The target is DNA-directed RNA polymerase subunit Rpo7, from Archaea.

Target sequence: MFKLVTLEDTIRIPPEKFGQPIESVGYEQLRMKYEGIVDEELGYVIAVIDIKVNPVGKIIPGDGATFHKVTFSLLTFYPIIHEIVEGEVVEIAEFGAFVRIGPIDALLHVSQLMDDFITYDEKQGVLMGKETKRTLTTGDPVRVRITAVSLGRGGSGKIGVTARQPFLGKFEWIEQEIAQISGKEAEQTKPEQAESEEKGE

Starting nanobody (VHH), numbered sequentially along the chain: EVKLVESGGGLVQPGGSLRLSCAASGSDNTIDLFGWYRQTPGKQRDLVADIAYNGSTRYGDSVKGRFTISRDNTKNTVYLQMNSLKPEDTAVYYCYGGGFIDDNYWGQGTQVTVSS

Structure prediction before any mutation:
């Protein structure tokens, strides 16, 4: 879930930067401090926006810099256990796939991919169901449920997802599942509507 | 940087049991995927089992029902409980830690020998 979080902090403007716009100095400090971090309360911090620096600074004896209060917003993403999200496969491995959901990547383990025996084709970079002939590769759009979240310090979190529930997985599989419920999918002997055309590169 | 340290290998009689462990150190981050692989001389490394952060598991065909992989996410540690050991299980067992792109770590290996 994407959020805007409003915070207050203090920035330090050193004498060598007195000639620069105060908001530019503040933005760079806040960006260095907050952007790209993973925090247990904030989640994933994407961007610093809407900075307002108090132009009246404070001086601490022994320091030539000025200290200014600043109010700003963080654009964040917070992964929620059990939330259904959509993403894109960014990497295929023998043990599963990495799915990009918003600003973060999650592991879709091969046991959570589908109810089938899975084979891995390293040359083509494809995971394939032996019985279903369903395939997953880089670039495929998927719907998954978040099943595990660990948000730690140090700039990385661990997110696990599953596609092994009704109406989850690759979008084309979901469309086939919906069509099967309507009782019409067995009639599709014509060319598939899949967009595997070379000209779409 | 992540370092994987294996323990628990050794010599055991057929039908016996061993428990391997592997601890990840040197990082605040947990490992997305832990795995155990084994290698006999002249052969490639074979998957024994792996386990994702959310507890999802996969087993090699020759070990299903005899081996159990587990992990303790608070200790960044993976375990392999090996029961009903056979001479064919004799190999060097390697701990694998994988994650997001370009995170591939291997332990030094621990010898497991099943012999009377």
């Amino acid at each position: 879930m994407f959020k805007l979080v409003t915070l207050e902090d203090t920035i330090r403007i050193p004498p060598e930067k007195f000639g620069q716009p105060i908001e530019s100095v503040g933005y760079e400090q806040l960006r260095m401090k907050y952007e790209g971090i993973v925090d247990e309360e904030l989640g994933y911090v994407i961007a610093v926006i809407d900075i307002k620096v108090n132009p009246v600074g404070k001086i601490i004896p022994g320091d030539g810099a000025t200290f200014h209060k600043v109010t700003f917003s963080l654009l964040t993403f917070y992964p929620i256990i059990h939330e259904i999200v959509e993403g894109e496969v960014v990497e295929i491995a023998e043990f599963g796939a990495f799915v990009r959901i918003g600003p973060i990547d999650a592991l879709l383990h091969v046991s959570q991919l589908m109810d089938d025996f899975i084979t891995y084709d390293e040359k083509q970079g494809v995971l394939m169901g032996k019985e279903t002939k369903r395939t997953l590769t880089t670039g495929d759009p998927v719907r998954v449920r978040i099943t595990a979240v660990s948000l730690g310090r140090g700039g990385s979190g661990k997110i696990g997802v599953t596609a092994r529930q009704p109406f989850l997985g690759k979008f084309e599989w979901i469309e086939q599942e919906i069509a099967q419920i309507s009782g019409k999918e067995a009639e599709q002997t014509k060319p598939e509507q899949a967009e595997s055309e070379e000209k779409g590169e | 940087e992540v370092k994987l340290v294996e323990s628990g290998g050794g010599l055991v009689q057929p039908g016996g049991s061993l428990r391997l462990s592997c601890a990840a150190s040197g990082s605040d981050n947990t490992i997305d995927l832990f795995g155990w692989y084994r290698q006999t001389p002249g052969k490639q490394r074979d998957l024994v089992a792996d386990i994702a952060y959310n507890g999802s598991t996969r087993y090699g065909d020759s070990v299903k029902g005899r081996f159990t992989i587990s992990r303790d996410n608070t200790k960044n540690t993976v375990y392999l409980q090996m029961n009903s050991l056979k001479p064919e299980d004799t190999a060097v067992y390697y701990c694998y830690g994988g994650g997001f792109i370009d995170d591939n770590y291997w332990g030094q290996g621990t010898q497991v020998t099943v012999s009377s």

All structures and binding outcomes here are computed predictions, not measurements.

## Mutant 1

The binder takes two replacements, S to V at position 56 and F to G at position 100. In the starting design, the first reference, S56 lies against target H109 and hydrogen-bonds to Q112, while F100 rests on target F98 and D105. Introduce both and the result is a large decline in predicted binding. The mutant has no reliable pose, and neither replacement can be blamed alone.

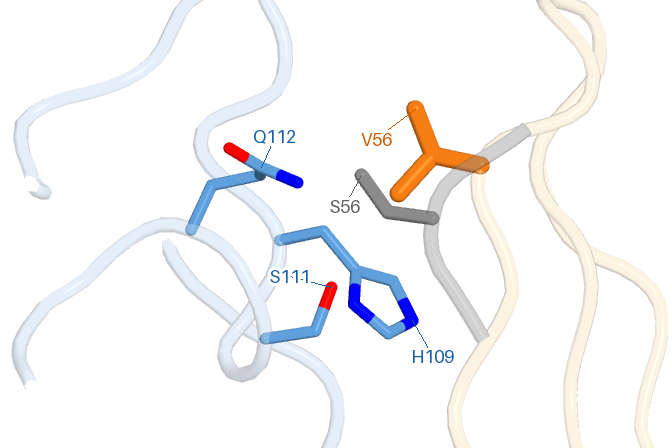
S to V at position 56 beside target H109, S111 and Q112, with the old side chain gray, the new one orange and target residues blue. Throughout, dashed lines are the polar contacts of just the one model drawn; the text counts only contacts that most of the models share.

## Mutant 2

G to Y at position 99, where the CDR3 glycine grazes target F98: a much worse predicted binder than the reference. No dependable complex emerges, perhaps because the ring has no room or the loop needs glycine's flexibility.

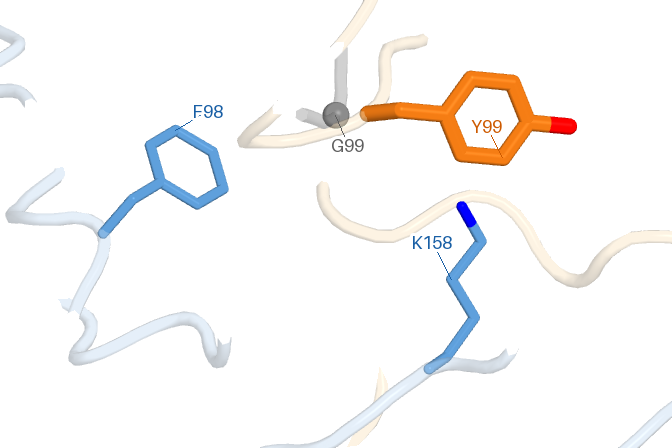
G to Y at position 99, overlaid on the reference pose near target F98 and K158.

## Mutant 3

N to D at position 29 is paired with F to G at position 100. Binder N29 has no lasting contact, and F100 rests on target F98 and D105. The modeled complex suggests that the pair tightens binding, and this mutant becomes the reference. D29 now skims the target's R153 to S156 stretch and K158, while G100 only brushes F98. An acid plausibly suits those basic neighbors, though this mutant does not separate the two effects.

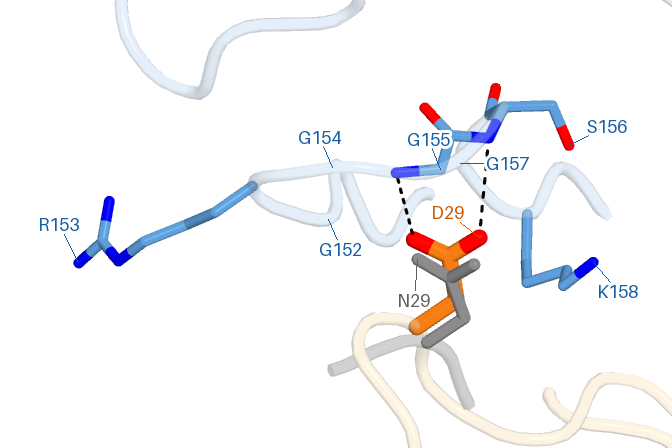
N to D at position 29, with target G152 through K158.

## Mutant 4

CDR2 takes Y to W at position 53 and S to T at position 56. Y53 lies on target A148 and S150, and S56 meets target H109 and Q112. Computationally, this mutant binds far less favorably than the reference. W53 spreads further, onto target V149, K158 and I159, but T56 lacks serine's hydrogen bond to Q112, and binder N54 loses its bond to target T147. The disturbed polar contacts may outweigh the added packing.

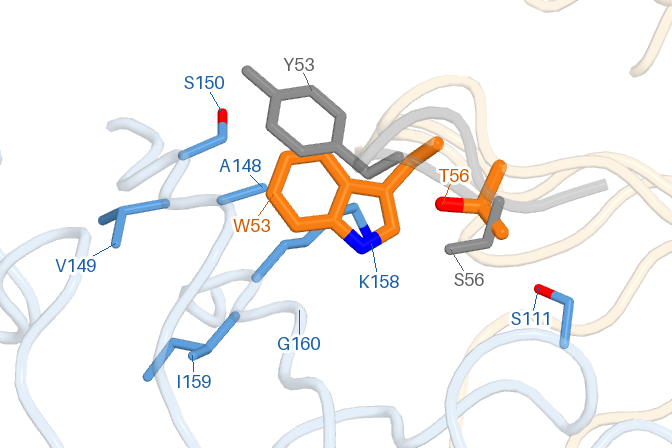
Y to W at position 53 and S to T at position 56, with target S111, A148 to S150 and K158 to G160.

## Mutant 5

The replacements are D to E at position 28, which grazes target R153 and G154, and Y to K at position 53, which covers target A148 and S150. Make both and predicted binding falls steeply. No pose is trustworthy, but lysine may be a poor substitute for a flat ring against a strand.

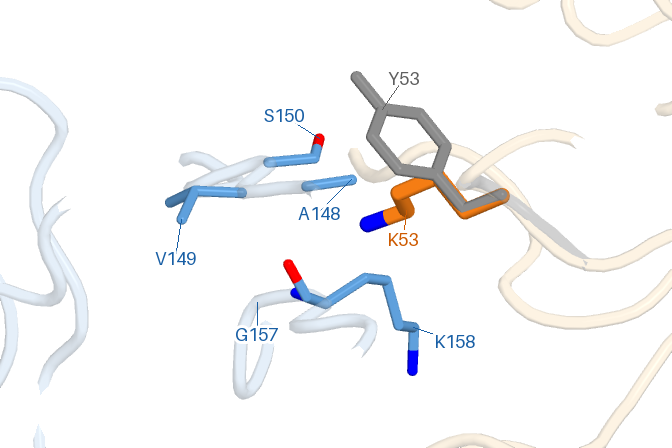
Y to K at position 53, overlaid on the reference pose near target A148 to S150 and K158.

## Mutant 6

S to D at position 56, where serine touches target H109 and hydrogen-bonds to Q112: a far worse binder in the prediction. D56 keeps these interactions, although binder Y53 slips off target A148. The contacts explain little here, and the cost of partly burying a charge is one possibility.

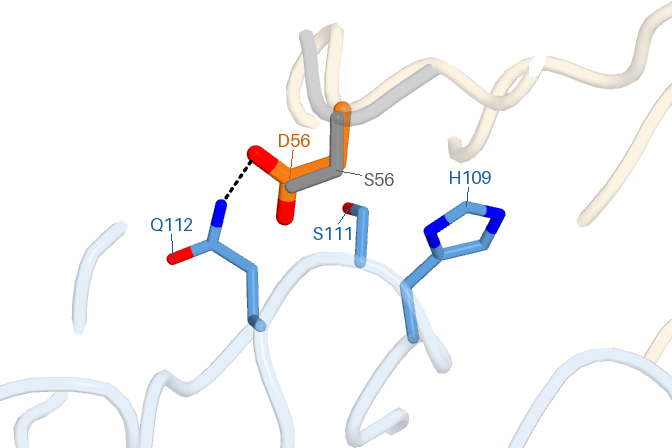
S to D at position 56, with target H109, S111 and Q112.

## Mutant 7

CDR3 takes Y to H at position 96 and G to F at position 99. Both old residues lightly touch target F95, and G99 also reaches F98. The model suggests much looser binding than the reference. H96 makes no stable contact and F99 merely grazes target K158, so losing the fit against the target's aromatic rings may be the cost.

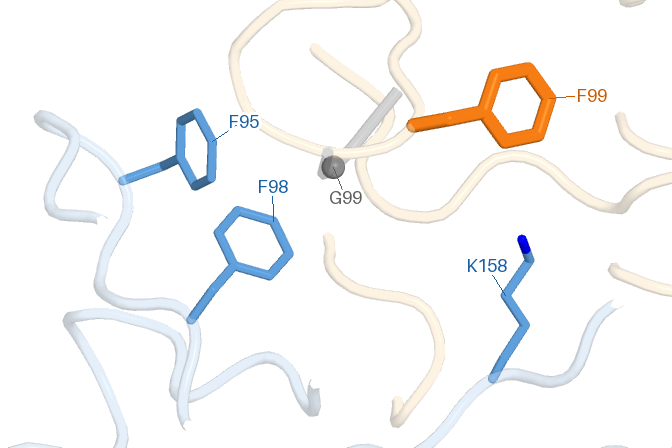
G to F at position 99, with target F95, F98 and K158.

## Mutant 8

Y to W at position 53 now comes with N to H at position 104. Y53 sits on target A148 and S150, while N104 has no regular partner. The computed binding compares favorably with the reference, and both replacements are carried forward.

W53 covers target A148 to S150, K158 and I159, while H104 has no persistent contact. Binder D32 and Y96 settle on target F98 and F95 respectively, and framework Y37 hydrogen-bonds to target E94. The broader ring is a plausible contributor, though it is not isolated. The bond from N54 to target T147 disappears here too, making T56 the likelier problem in mutant 4.

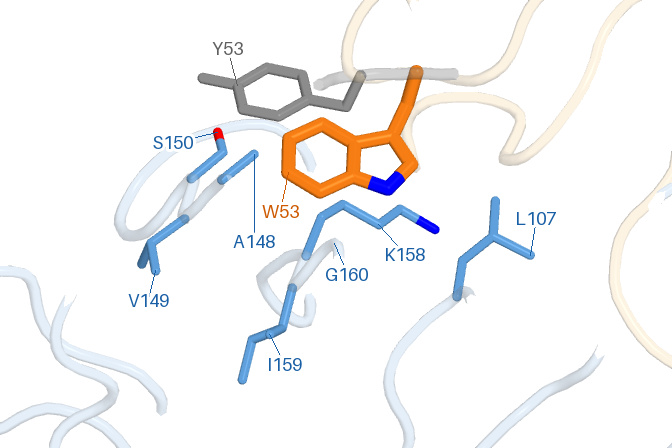
Y to W at position 53, with target L107, A148 to S150 and K158 to G160.

## Mutant 9

G to F at position 100 restores the starting residue where glycine skims target E91 and F98. Introduce it and predicted binding drops sharply. The ring only brushes E91, while binder D29 and Y37 lose their hydrogen bonds to target S156 and E94, and D32 leaves target F98. In this background, bulk at position 100 appears to unsettle the wider interface.

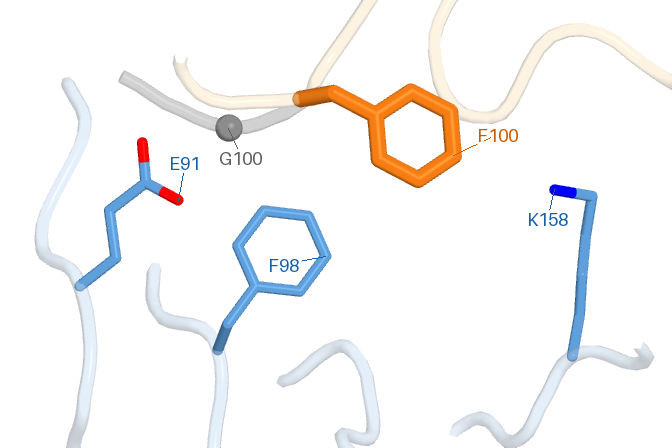
G to F at position 100, with target E91, F98 and K158.

## Mutant 10

T to V at position 30 accompanies G to A at position 99. T30 has a backbone hydrogen bond to target K158, and G99 grazes target E91, F95 and F98. The prediction: a worse binder. V30 keeps the bond and adds packing against target R153, but A99 loses steady contact and binder D102 comes close to target E91. Charge repulsion or an altered loop shape could be responsible.

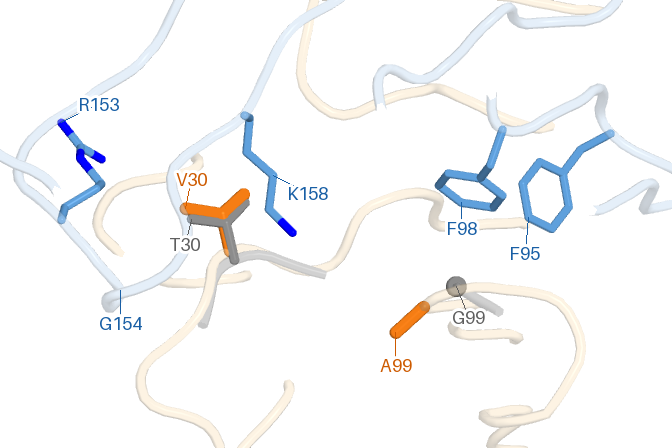
T to V at position 30 and G to A at position 99, with target F95, F98, R153, G154 and K158.

## Mutant 11

G to N at position 99 replaces the same glycine beside target E91, F95 and F98. The modeled complex points to greatly loosened binding. N99 only skims target K158, and binder Y96 comes off target F95. Every side chain tried here accompanies a loss, suggesting a need for glycine's small size or backbone freedom.

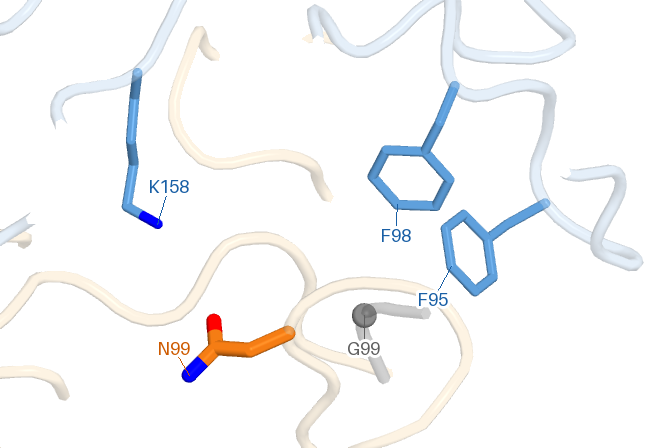
G to N at position 99, with target F95, F98 and K158.

## Mutant 12

The replacements are D to S at position 32 and D to L at position 50. D32 touches target F98 and forms a salt bridge with K158, while D50 hydrogen-bonds to target H109. Computationally, the mutant compares very unfavorably with the reference. It finds no convincing pose, probably because one or both polar pairings matter.

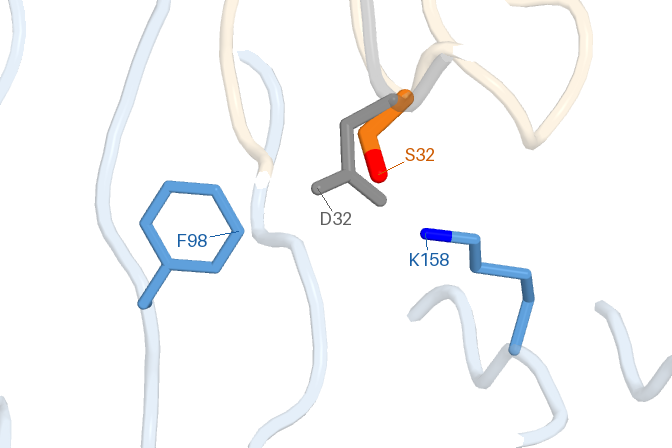
D to S at position 32, overlaid on the reference pose near target F98 and K158.

## Mutant 13

Binder D29 hydrogen-bonds to target S156. Introduce D to L at position 29 and what follows is a large predicted decline. The binder's placement becomes uncertain. Leucine's side chain can neither hydrogen-bond nor complement the nearby positive charges, which likely explains the loss.

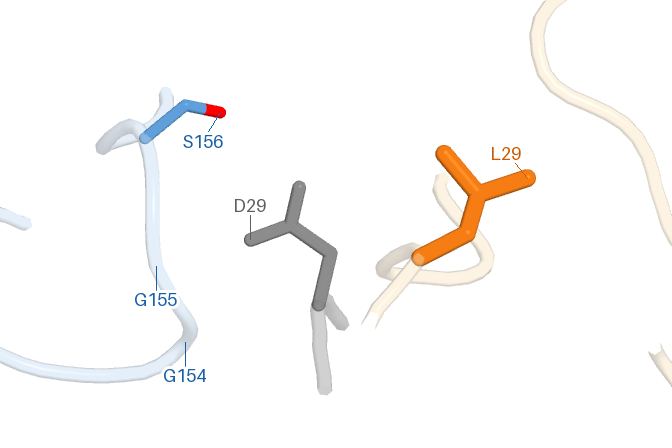
D to L at position 29, overlaid on the reference pose near target G154, G155 and S156.

## Mutant 14

D to S at position 29, the partner of target S156, with L to K at position 33, which leans on target F95: a much worse predicted binder. With no reliable complex to inspect, both the missing acid and the new charge beside a hydrophobic ring remain suspects.

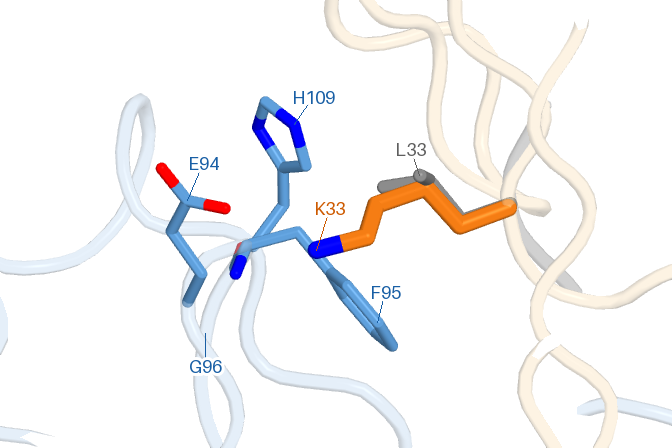
L to K at position 33, overlaid on the reference pose near target E94, F95, G96 and H109.

## Mutant 15

G to A at position 98 adds a methyl group where glycine just reaches target F95. The model suggests tighter binding, and the mutant becomes the reference. A98 sits against F95, probably filling a small gap. Binder D29 also gains a salt bridge to target K158, and binder R58 and I101 gain packing against target E94 and V90 respectively.

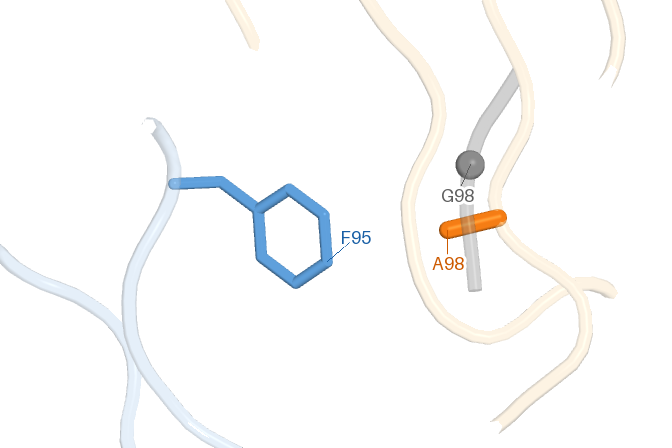
G to A at position 98, with target F95.

## The resulting design

Mutant 15 is the best overall and is predicted to bind far better than the start. It carries D29, W53, A98, G100 and H104.

Final sequence: EVKLVESGGGLVQPGGSLRLSCAASGSDDTIDLFGWYRQTPGKQRDLVADIAWNGSTRYGDSVKGRFTISRDNTKNTVYLQMNSLKPEDTAVYYCYGAGGIDDHYWGQGTQVTVSS

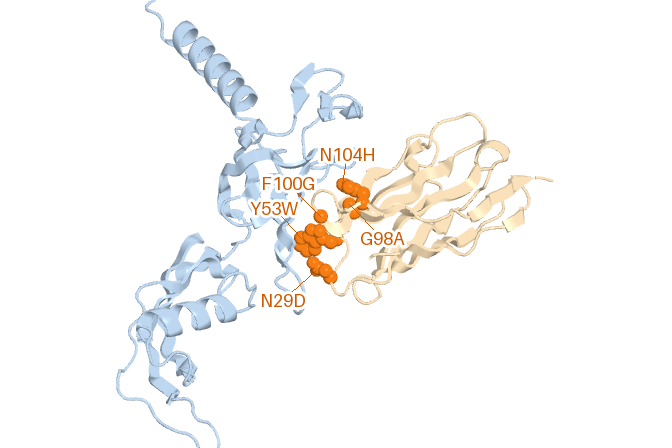
The whole final complex, with the target pale blue, the binder pale orange and side chains that differ from the start as orange spheres.

The predictions favor acids at binder positions 29 and 32, facing target K158, and a broad aromatic at 53 across the strands bearing target A148 and I159. Around target F95 they favor hydrophobic packing from binder L33, Y96 and a small A98, with I101 covering target V90 and F98. Hydrogen bonds complete the modeled interface: binder D50 to target H109, Y37 and R58 to target E94, and H104 to target E91, though none is tested alone.

The predictions also favor keeping serine at binder position 56 and glycine at 99 and 100. They disfavor larger residues at those sites and leucine at 29. Lysine at 33 or 53 and removal of the acids at 32 and 50 also look best avoided, although that evidence comes only from paired replacements.